# Fitting a minibinder to a cupin surface of mixed chemistry

A surface that mixes charged groups with nonpolar ones poses an awkward problem: a binder must cover the greasy parts while leaving the polar ones either a partner or access to water. The site here, on a bacterial cupin domain-containing protein, combined hydrophobic strand residues with loops and a short acidic helix. Facing it was a helical minibinder of 74 residues. All structures and binding effects described here were computed, and none was measured.

Target sequence: MQFISLKDLREKELVPGFKVRFVHSDNMTLAYWTIKGNSSLPGHSHLHEQVVNIIEGEFELTIDGEVRILKGGEVAVIPPHVTHSGRSVTDCSIIDVFYPIREDYL

Starting binder: NLRKLSFRERREAYRRLNALMEADGQDPDDFMIAEFQAQIQNGGDREAAREAMRAYFADFTPEMQEVLDQLLAQ

Co-folded model of the target and the binder:
Amino acid sequence: MQFISLKDLREKELVPGFKVRFVHSDNMTLAYWTIKGNSSLPGHSHLHEQVVNIIEGEFELTIDGEVRILKGGEVAVIPPHVTHSGRSVTDCSIIDVFYPIREDYL
Amino acid sequence: NLRKLSFRERREAYRRLNALMEADGQDPDDFMIAEFQAQIQNGGDREAAREAMRAYFADFTPEMQEVLDQLLAQ
């Protein structure tokens, strides 16, 4: 069992405007995003199932070509291997959950 | 011979590379960022992304290069 405070985690910027902190359990990775408005994340895919939780702000999410603007309290489930991309309309706070762990984020 | 790794083996390879980079005074976050950017900048072209990664980390020690080769073969 482990207690974690996000403020103690190292923040990194993967692409312009997309800053993130990671928590890894034995089986899952959680990504805590702080995203500057009008920032883009190009299309990509991965073997990991992903659950996108919009905590605050407006985020345009494209999944397999289908576009939605999501707001606080809204959730998207991205199956394994499905191409997705995104653009923040406003500053955003987002929590992603991945299964299995993102070994490439260790 | 750069066989396909299980999930556990890939996890171990990333952890080993991180430890080797830290011991050499390099930041493992630089590898993570470069790998992510190589993937998205090359539009899913795995060979182009691999070539970019090899060029970017050409100065890795022999041990770090061994682990890099294992990861890029996946």
């Amino acid at each position: 069992m482990q207690f974690i405070s996000l403020k103690d985690l190292r923040e990194k910027e993967l692409v312009p405007g997309f800053k993130v902190r990671f928590v890894h359990s034995d089986n899952m990775t959680l990504a805590y995003w702080t995203i500057k408005g009008n920032s883009s994340l190009p299309g990509h895919s991965h073997l990991h199932e992903q659950v996108v939780n919009i905590i605050e702000g407006e985020f345009e999410l494209t999944i397999d070509g289908e576009v939605r603007i999501l707001k606080g309290g809204e959730v998207a489930v991205i199956p394994p291997h499905v191409t997705h991309s995104g653009r923040s309309v406003t500053d955003c706070s987002i929590i992603d959950v991945f299964y299995p762990i993102r070994e490439d984020y260790l | 011979n750069l066989r396909k790794l299980s999930f556990r083996e890939r996890r171990e390879a990333y952890r080993r590379l991180n430890a080797l980079m830290e011991a050499d005074g390099q930041d493992p976050d630089d590898f993570m960022i470069a790998e992510f950017q190589a993937q998205i900048q090359n539009g899913g072209d795995r060979e182009a992304a691999r070539e970019a990664m090899r060029a970017y980390f050409a100065d890795f020690t022999p041990e770090m290069q061994e682990v890099l080769d294992q990861l890029l073969a996946q």

The starting binder met the site mainly through its first two helices. Each design added mutations to the best design so far and was compared with it. Mutations always refer to the binder.

## Design 1: Phe7Leu/Ile40Val

The Phe7Leu/Ile40Val variant's predicted grip on the target was tighter than before. In the first helix, Phe7 had rested on the target's Pro100, whereas leucine met the target's Leu47. In the second, Val40 kept isoleucine's contacts with the target's Pro42 and His44. Smaller nonpolar side chains may have fitted more comfortably, though neither mutation could be credited alone. Both were carried forward.

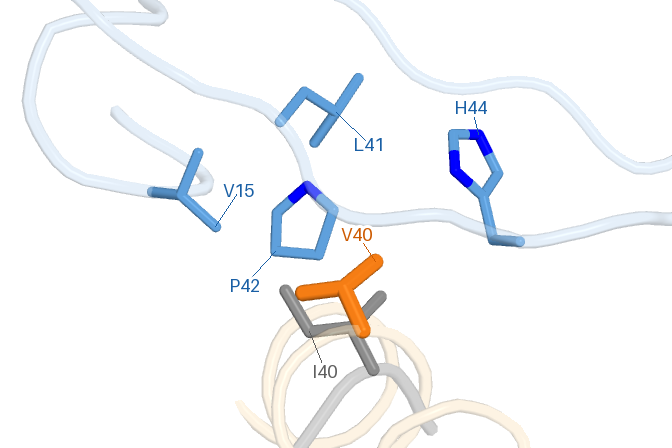
Ile40Val is shown with the old side chain in gray, the new one in orange, and the target's Val15, Leu41, Pro42 and His44 in blue. These views use one predicted model apiece and draw its polar contacts as dashes; the text goes by what most predictions agree on, which may be fewer bonds.

## Design 2: Tyr14Arg/Phe36His

In the predictions, Tyr14Arg/Phe36His looked like neither a better nor a worse binder than the best design so far. Tyr14 had lain against the target's Glu103 and Asp104; arginine hydrogen-bonded to their backbone and reached Leu106. Phe36 had covered the target's Leu14, Val15 and Leu41, but histidine kept only Leu14 and turned toward Asp104 and Tyr105. The binder's Gln37 and Gln39 also lost their hydrogen bonds to the target backbone. Gains and losses may have cancelled, and the pair was not kept.

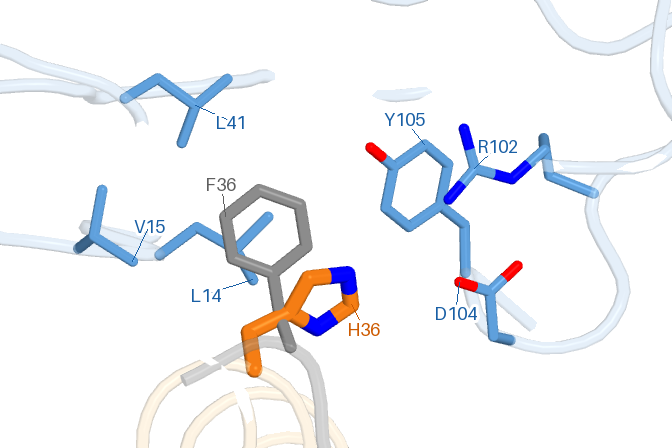
Phe36His is shown with target residues including Leu14, Val15, Leu41, Asp104 and Tyr105.

## Design 3: Asp29Ala

Asp29Ala appeared to render the binder less potent at binding the modelled target. Asp29, in the second helix, had formed salt bridges with the target's Arg10 and Lys12. Alanine still touched Lys12 but offered no charge, which suggested that the carboxylate was what suited this basic patch. Aspartate stayed.

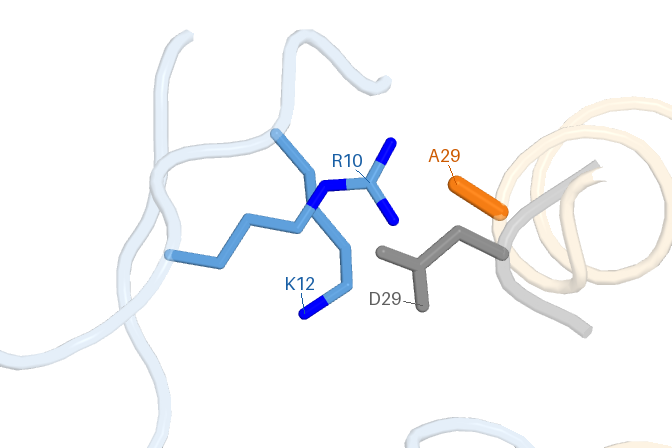
Asp29Ala is shown with the target's Arg10 and Lys12.

## Design 4: Met32Ile

For the Met32Ile variant, the predicted affinity declined sharply. Met32, in the second helix, had nestled among the target's Lys12, Leu14, Phe22 and Tyr105. With isoleucine, the binder could not be placed reliably, so its new contacts were unknown. Methionine is long and flexible, whereas isoleucine branches next to the backbone and probably could not fill the same space. Methionine was retained.

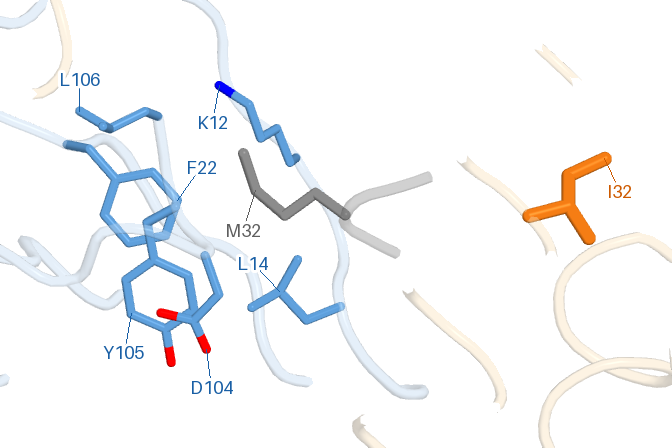
Met32Ile is laid onto the earlier design's pose, with target residues including Lys12, Leu14, Phe22 and Tyr105.

## Design 5: Tyr14Gln

The Tyr14Gln variant's computed grip was far looser than before. Glutamine touched the target's Glu103 but lost Asp104, and the binder shifted. The binder's Arg10 lost its salt bridge to Glu103, while its Asp27 and Asp29 found additional partners around the target's Lys12, Phe22 and His24. Glutamine may have lacked the size that let tyrosine, or arginine earlier, span the acidic helix. The mutation was discarded.

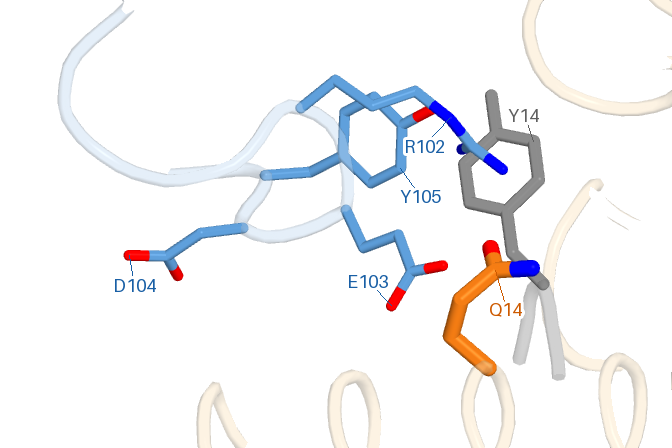
Tyr14Gln is shown with the target's Arg102, Glu103, Asp104 and Tyr105.

## Design 6: Met32Ile/Tyr56Lys

Met32Ile/Tyr56Lys looked like a much worse binder in the predictions, and no dependable placement emerged. Tyr56, in the third helix, had made no lasting contact with the target. Since Met32Ile alone had done similar damage, the result showed only that lysine did not rescue it. Neither mutation was kept.

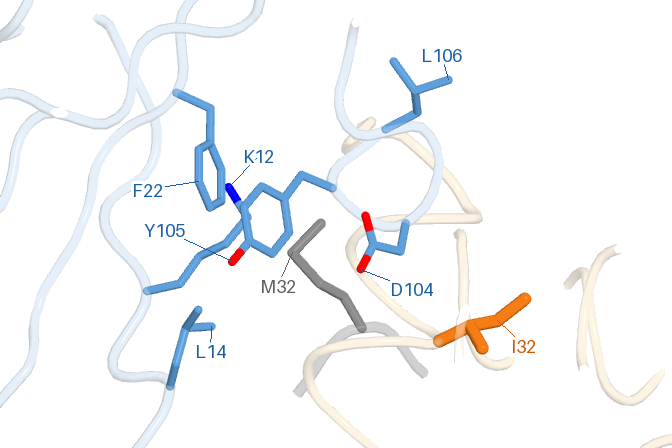
Met32Ile is laid onto the earlier design's pose, near the target's Lys12, Leu14, Phe22 and Tyr105.

## Design 7: Leu7His/Asp27Gly

Leu7His/Asp27Gly was predicted to leave the binder far less potent at binding, with its position on the target uncertain. Histidine replaced a nonpolar side chain that had touched the target's Leu47. Glycine removed the salt bridge from Asp27 to the target's Arg10 and may have loosened the loop between the first two helices. Either could have been responsible, and both were dropped.

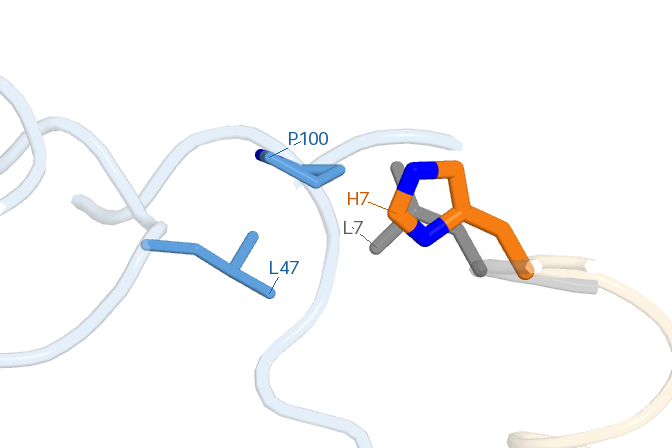
Leu7His is laid onto the earlier design's pose, with the target's Leu47 and Pro100.

## Design 8: Tyr14Phe/Gln39Met

For Tyr14Phe/Gln39Met, the computed affinity fell steeply. Phenylalanine preserved the contacts with the target's Glu103 and Asp104, though without a hydroxyl beside these acids. Gln39, in the second helix, had touched the target's His44 and hydrogen-bonded to the backbone of Ser45; methionine only grazed Ser45. The lost hydrogen bond was a plausible cause, but the missing hydroxyl could also have mattered. The pair was rejected.

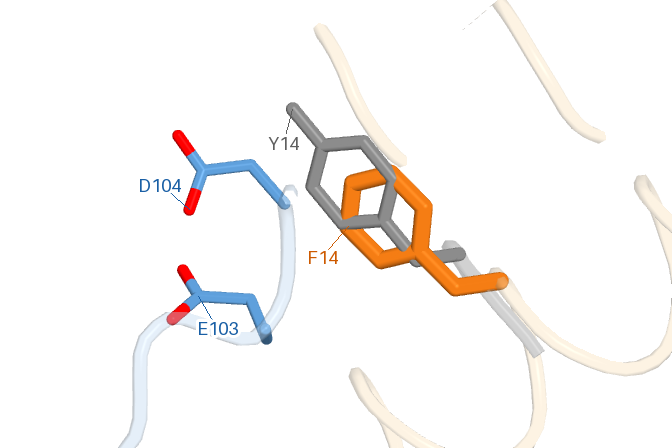
Tyr14Phe is shown with the target's Glu103 and Asp104.

## Design 9: Ser6Thr

The Ser6Thr variant's modelled grip was about as tight as before. Neither side chain, in the loop before the first helix, held any steady contact with the target, so the extra methyl group presumably had little to affect. Serine remained.

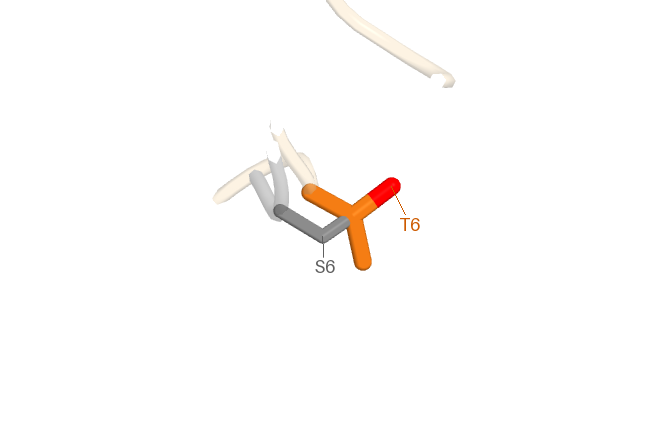
Ser6Thr is shown, with no target residue close enough to draw.

## Design 10: Asp59Glu

Asp59Glu looked, by prediction, like a worse binder than the best design so far. Neither acid at this loop position engaged the target, and the binder's Phe36 even gained a contact with the target's Tyr105. The contacts did not explain the decline, and aspartate was kept.

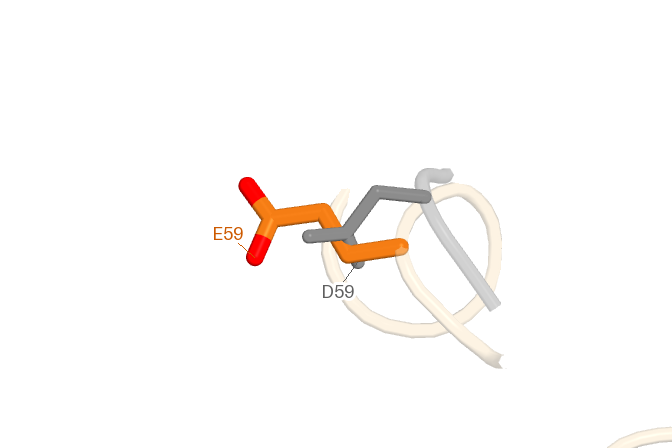
Asp59Glu is shown, with no target residue near enough to appear.

## Design 11: Gln39His

Gln39His was expected to leave the binder about equally potent at binding. Histidine gave up the contact with the target's His44 but preserved the hydrogen bond to the Ser45 backbone, while the binder's Phe36 reached the target's Tyr105. Set beside the methionine variant, this suggested that hydrogen bonding mattered more here than the particular side chain. Glutamine stayed.

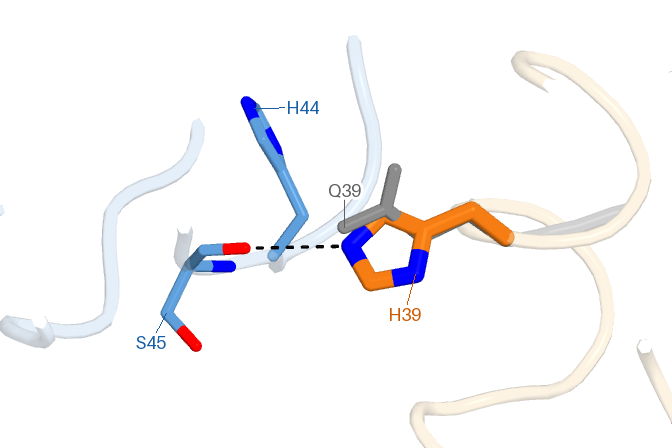
Gln39His is shown with the target's His44 and Ser45.

## Design 12: Leu7Met/Asp27Trp

For Leu7Met/Asp27Trp, the predicted affinity dropped greatly, and the binder found no reliable placement. Methionine kept nonpolar character where leucine had met the target's Leu47, but tryptophan could not form a salt bridge with the target's Arg10. Losing Asp27 was the feature shared with Leu7His/Asp27Gly, making it the likelier cause, although position 7 had changed in both. Neither mutation was adopted.

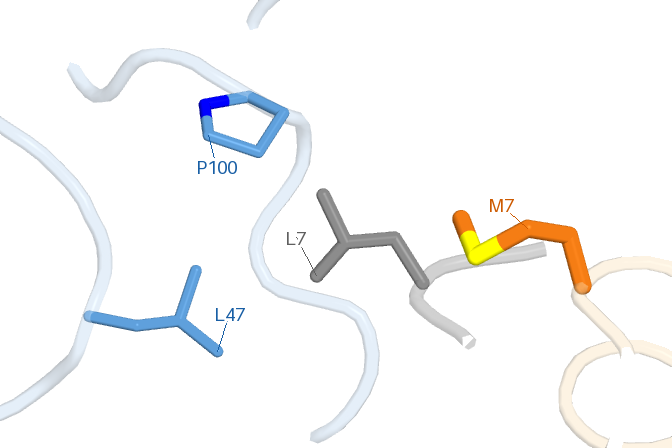
Leu7Met is laid onto the earlier design's pose, with the target's Leu47 and Pro100.

## Design 13: Gln41Tyr

The Gln41Tyr variant's predicted hold on the target was tighter than before. Gln41, in the second helix, had made no persistent contact, whereas tyrosine lay against the target's Val15 and Pro42. Aromatic rings sit well on proline and aliphatic side chains, so the gain probably came from covering more nonpolar surface. Gln41Tyr joined Phe7Leu/Ile40Val in the best design so far.

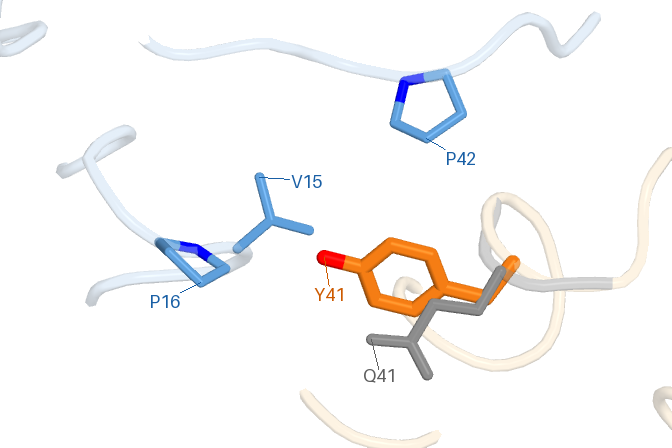
Gln41Tyr is shown with the target's Val15, Pro16 and Pro42.

## Design 14: Arg10Gln/Tyr14Phe

Arg10Gln/Tyr14Phe looked like a far worse binder in the modelling. The binder's Arg10, in the first helix, had formed a salt bridge with the target's Glu103, which glutamine merely brushed. Phe14 kept tyrosine's contacts and added the target's Leu106. Elsewhere, the binder's Asp29 lost its salt bridge to the target's Lys12, and new contacts, including a hydrogen bond from the binder's Gln39 to the target's Arg102, did not compensate. Lost charge pairing was a reasonable explanation, but Tyr14Phe had now appeared in both this and an earlier poorly scoring pair. Both mutations were dropped.

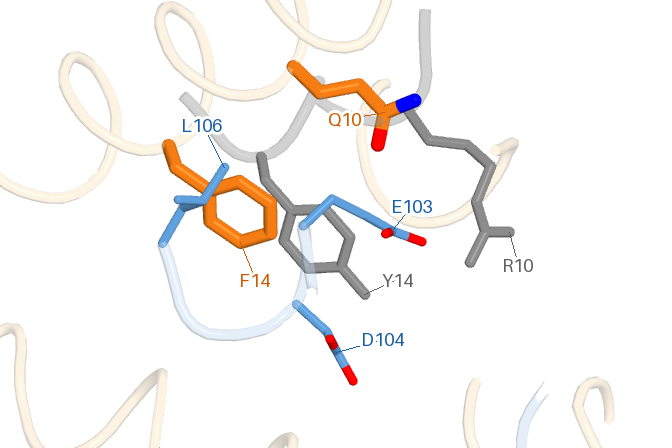
Arg10Gln and Tyr14Phe are shown with the target's Glu103, Asp104 and Leu106.

## Design 15: Arg11Leu

Arg11Leu was predicted to make the binder more potent at binding. Arg11, in the first helix, had touched the target's Ile101, Glu103 and Leu106 without forming a salt bridge. Leucine kept Glu103 and Leu106, while the binder's Leu7 left the target's Leu47. The contacts alone did not explain the gain, but a compact nonpolar side chain may have suited Leu106 better than a flexible, charged one. The mutation was carried forward.

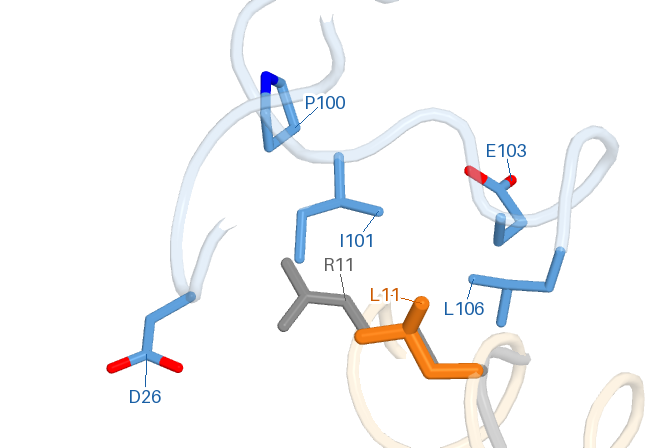
Arg11Leu is shown with target residues including Ile101, Glu103 and Leu106.

## Design 16: Asn18Val

For the Asn18Val variant, the computed affinity declined markedly. Asn18, in the first helix, had hydrogen-bonded to the backbone of the target's Leu106; valine could not, and made no stable contact. The binder shifted much as it had with Tyr14Gln, its Arg10 leaving the target's Glu103 and its Leu7 leaving the target's Pro100. The hydrogen bond had probably helped hold this helix in place, and asparagine was retained.

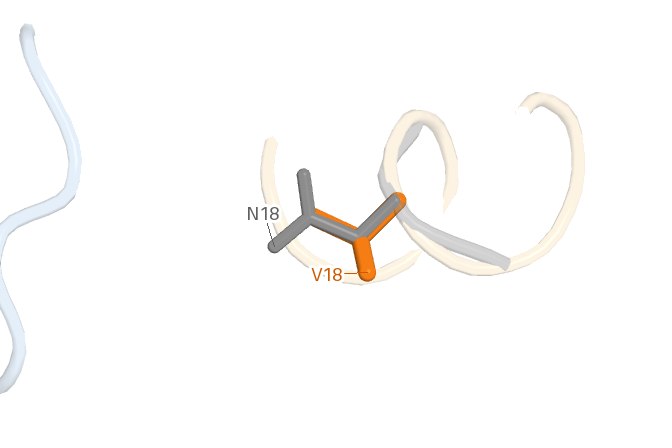
Asn18Val is shown with the old binder laid onto the new pose and no target residue close enough to draw.

## The final design

The best design overall was design 15, carrying Phe7Leu/Arg11Leu/Ile40Val/Gln41Tyr. It was predicted to bind far better than the starting binder, with a confidently modelled interface.

Final binder: NLRKLSLRERLEAYRRLNALMEADGQDPDDFMIAEFQAQVYNGGDREAAREAMRAYFADFTPEMQEVLDQLLAQ

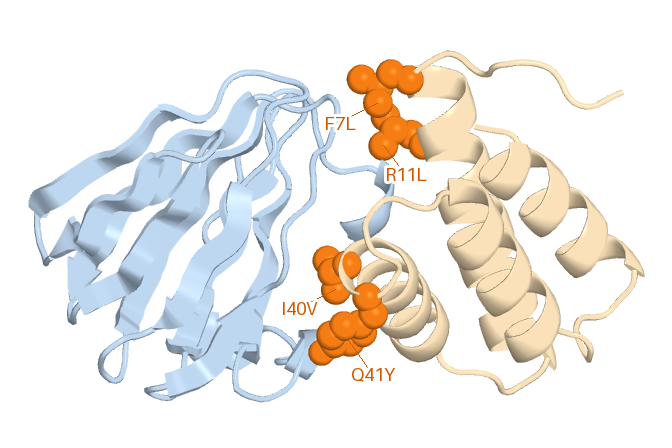
The final complex is shown with the target in pale blue, the binder in pale orange, and the side chains that differ from the start as orange spheres.

## What this target wants from a binder

The predictions favored a nonpolar core held in place by polar contacts. On the binder's second helix, that meant flexible Met32 against the target's Phe22 and Tyr105, Phe36 over Leu14, Val15 and Leu41, and Val40 and aromatic Tyr41 around Pro42. On the first helix, it meant leucines at positions 7 and 11, near the target's Pro100 and Leu106, and a large side chain with a polar tip, such as tyrosine, at position 14.

Around this core, the models favored an acid at binder position 29 for the target's Arg10 and Lys12, and a hydrogen-bonding side chain at position 18 for the Leu106 backbone. Paired mutations pointed less firmly to an acid at 27, arginine at 10 for the target's Glu103, and glutamine or histidine at 39 for the Ser45 backbone.

The predictions argued against isoleucine at binder position 32, glutamine at 14, and removing side chains that made salt bridges or backbone hydrogen bonds. They favored adding hydrophobic character where the existing polar side chain had no such partner and nonpolar target surface lay within reach.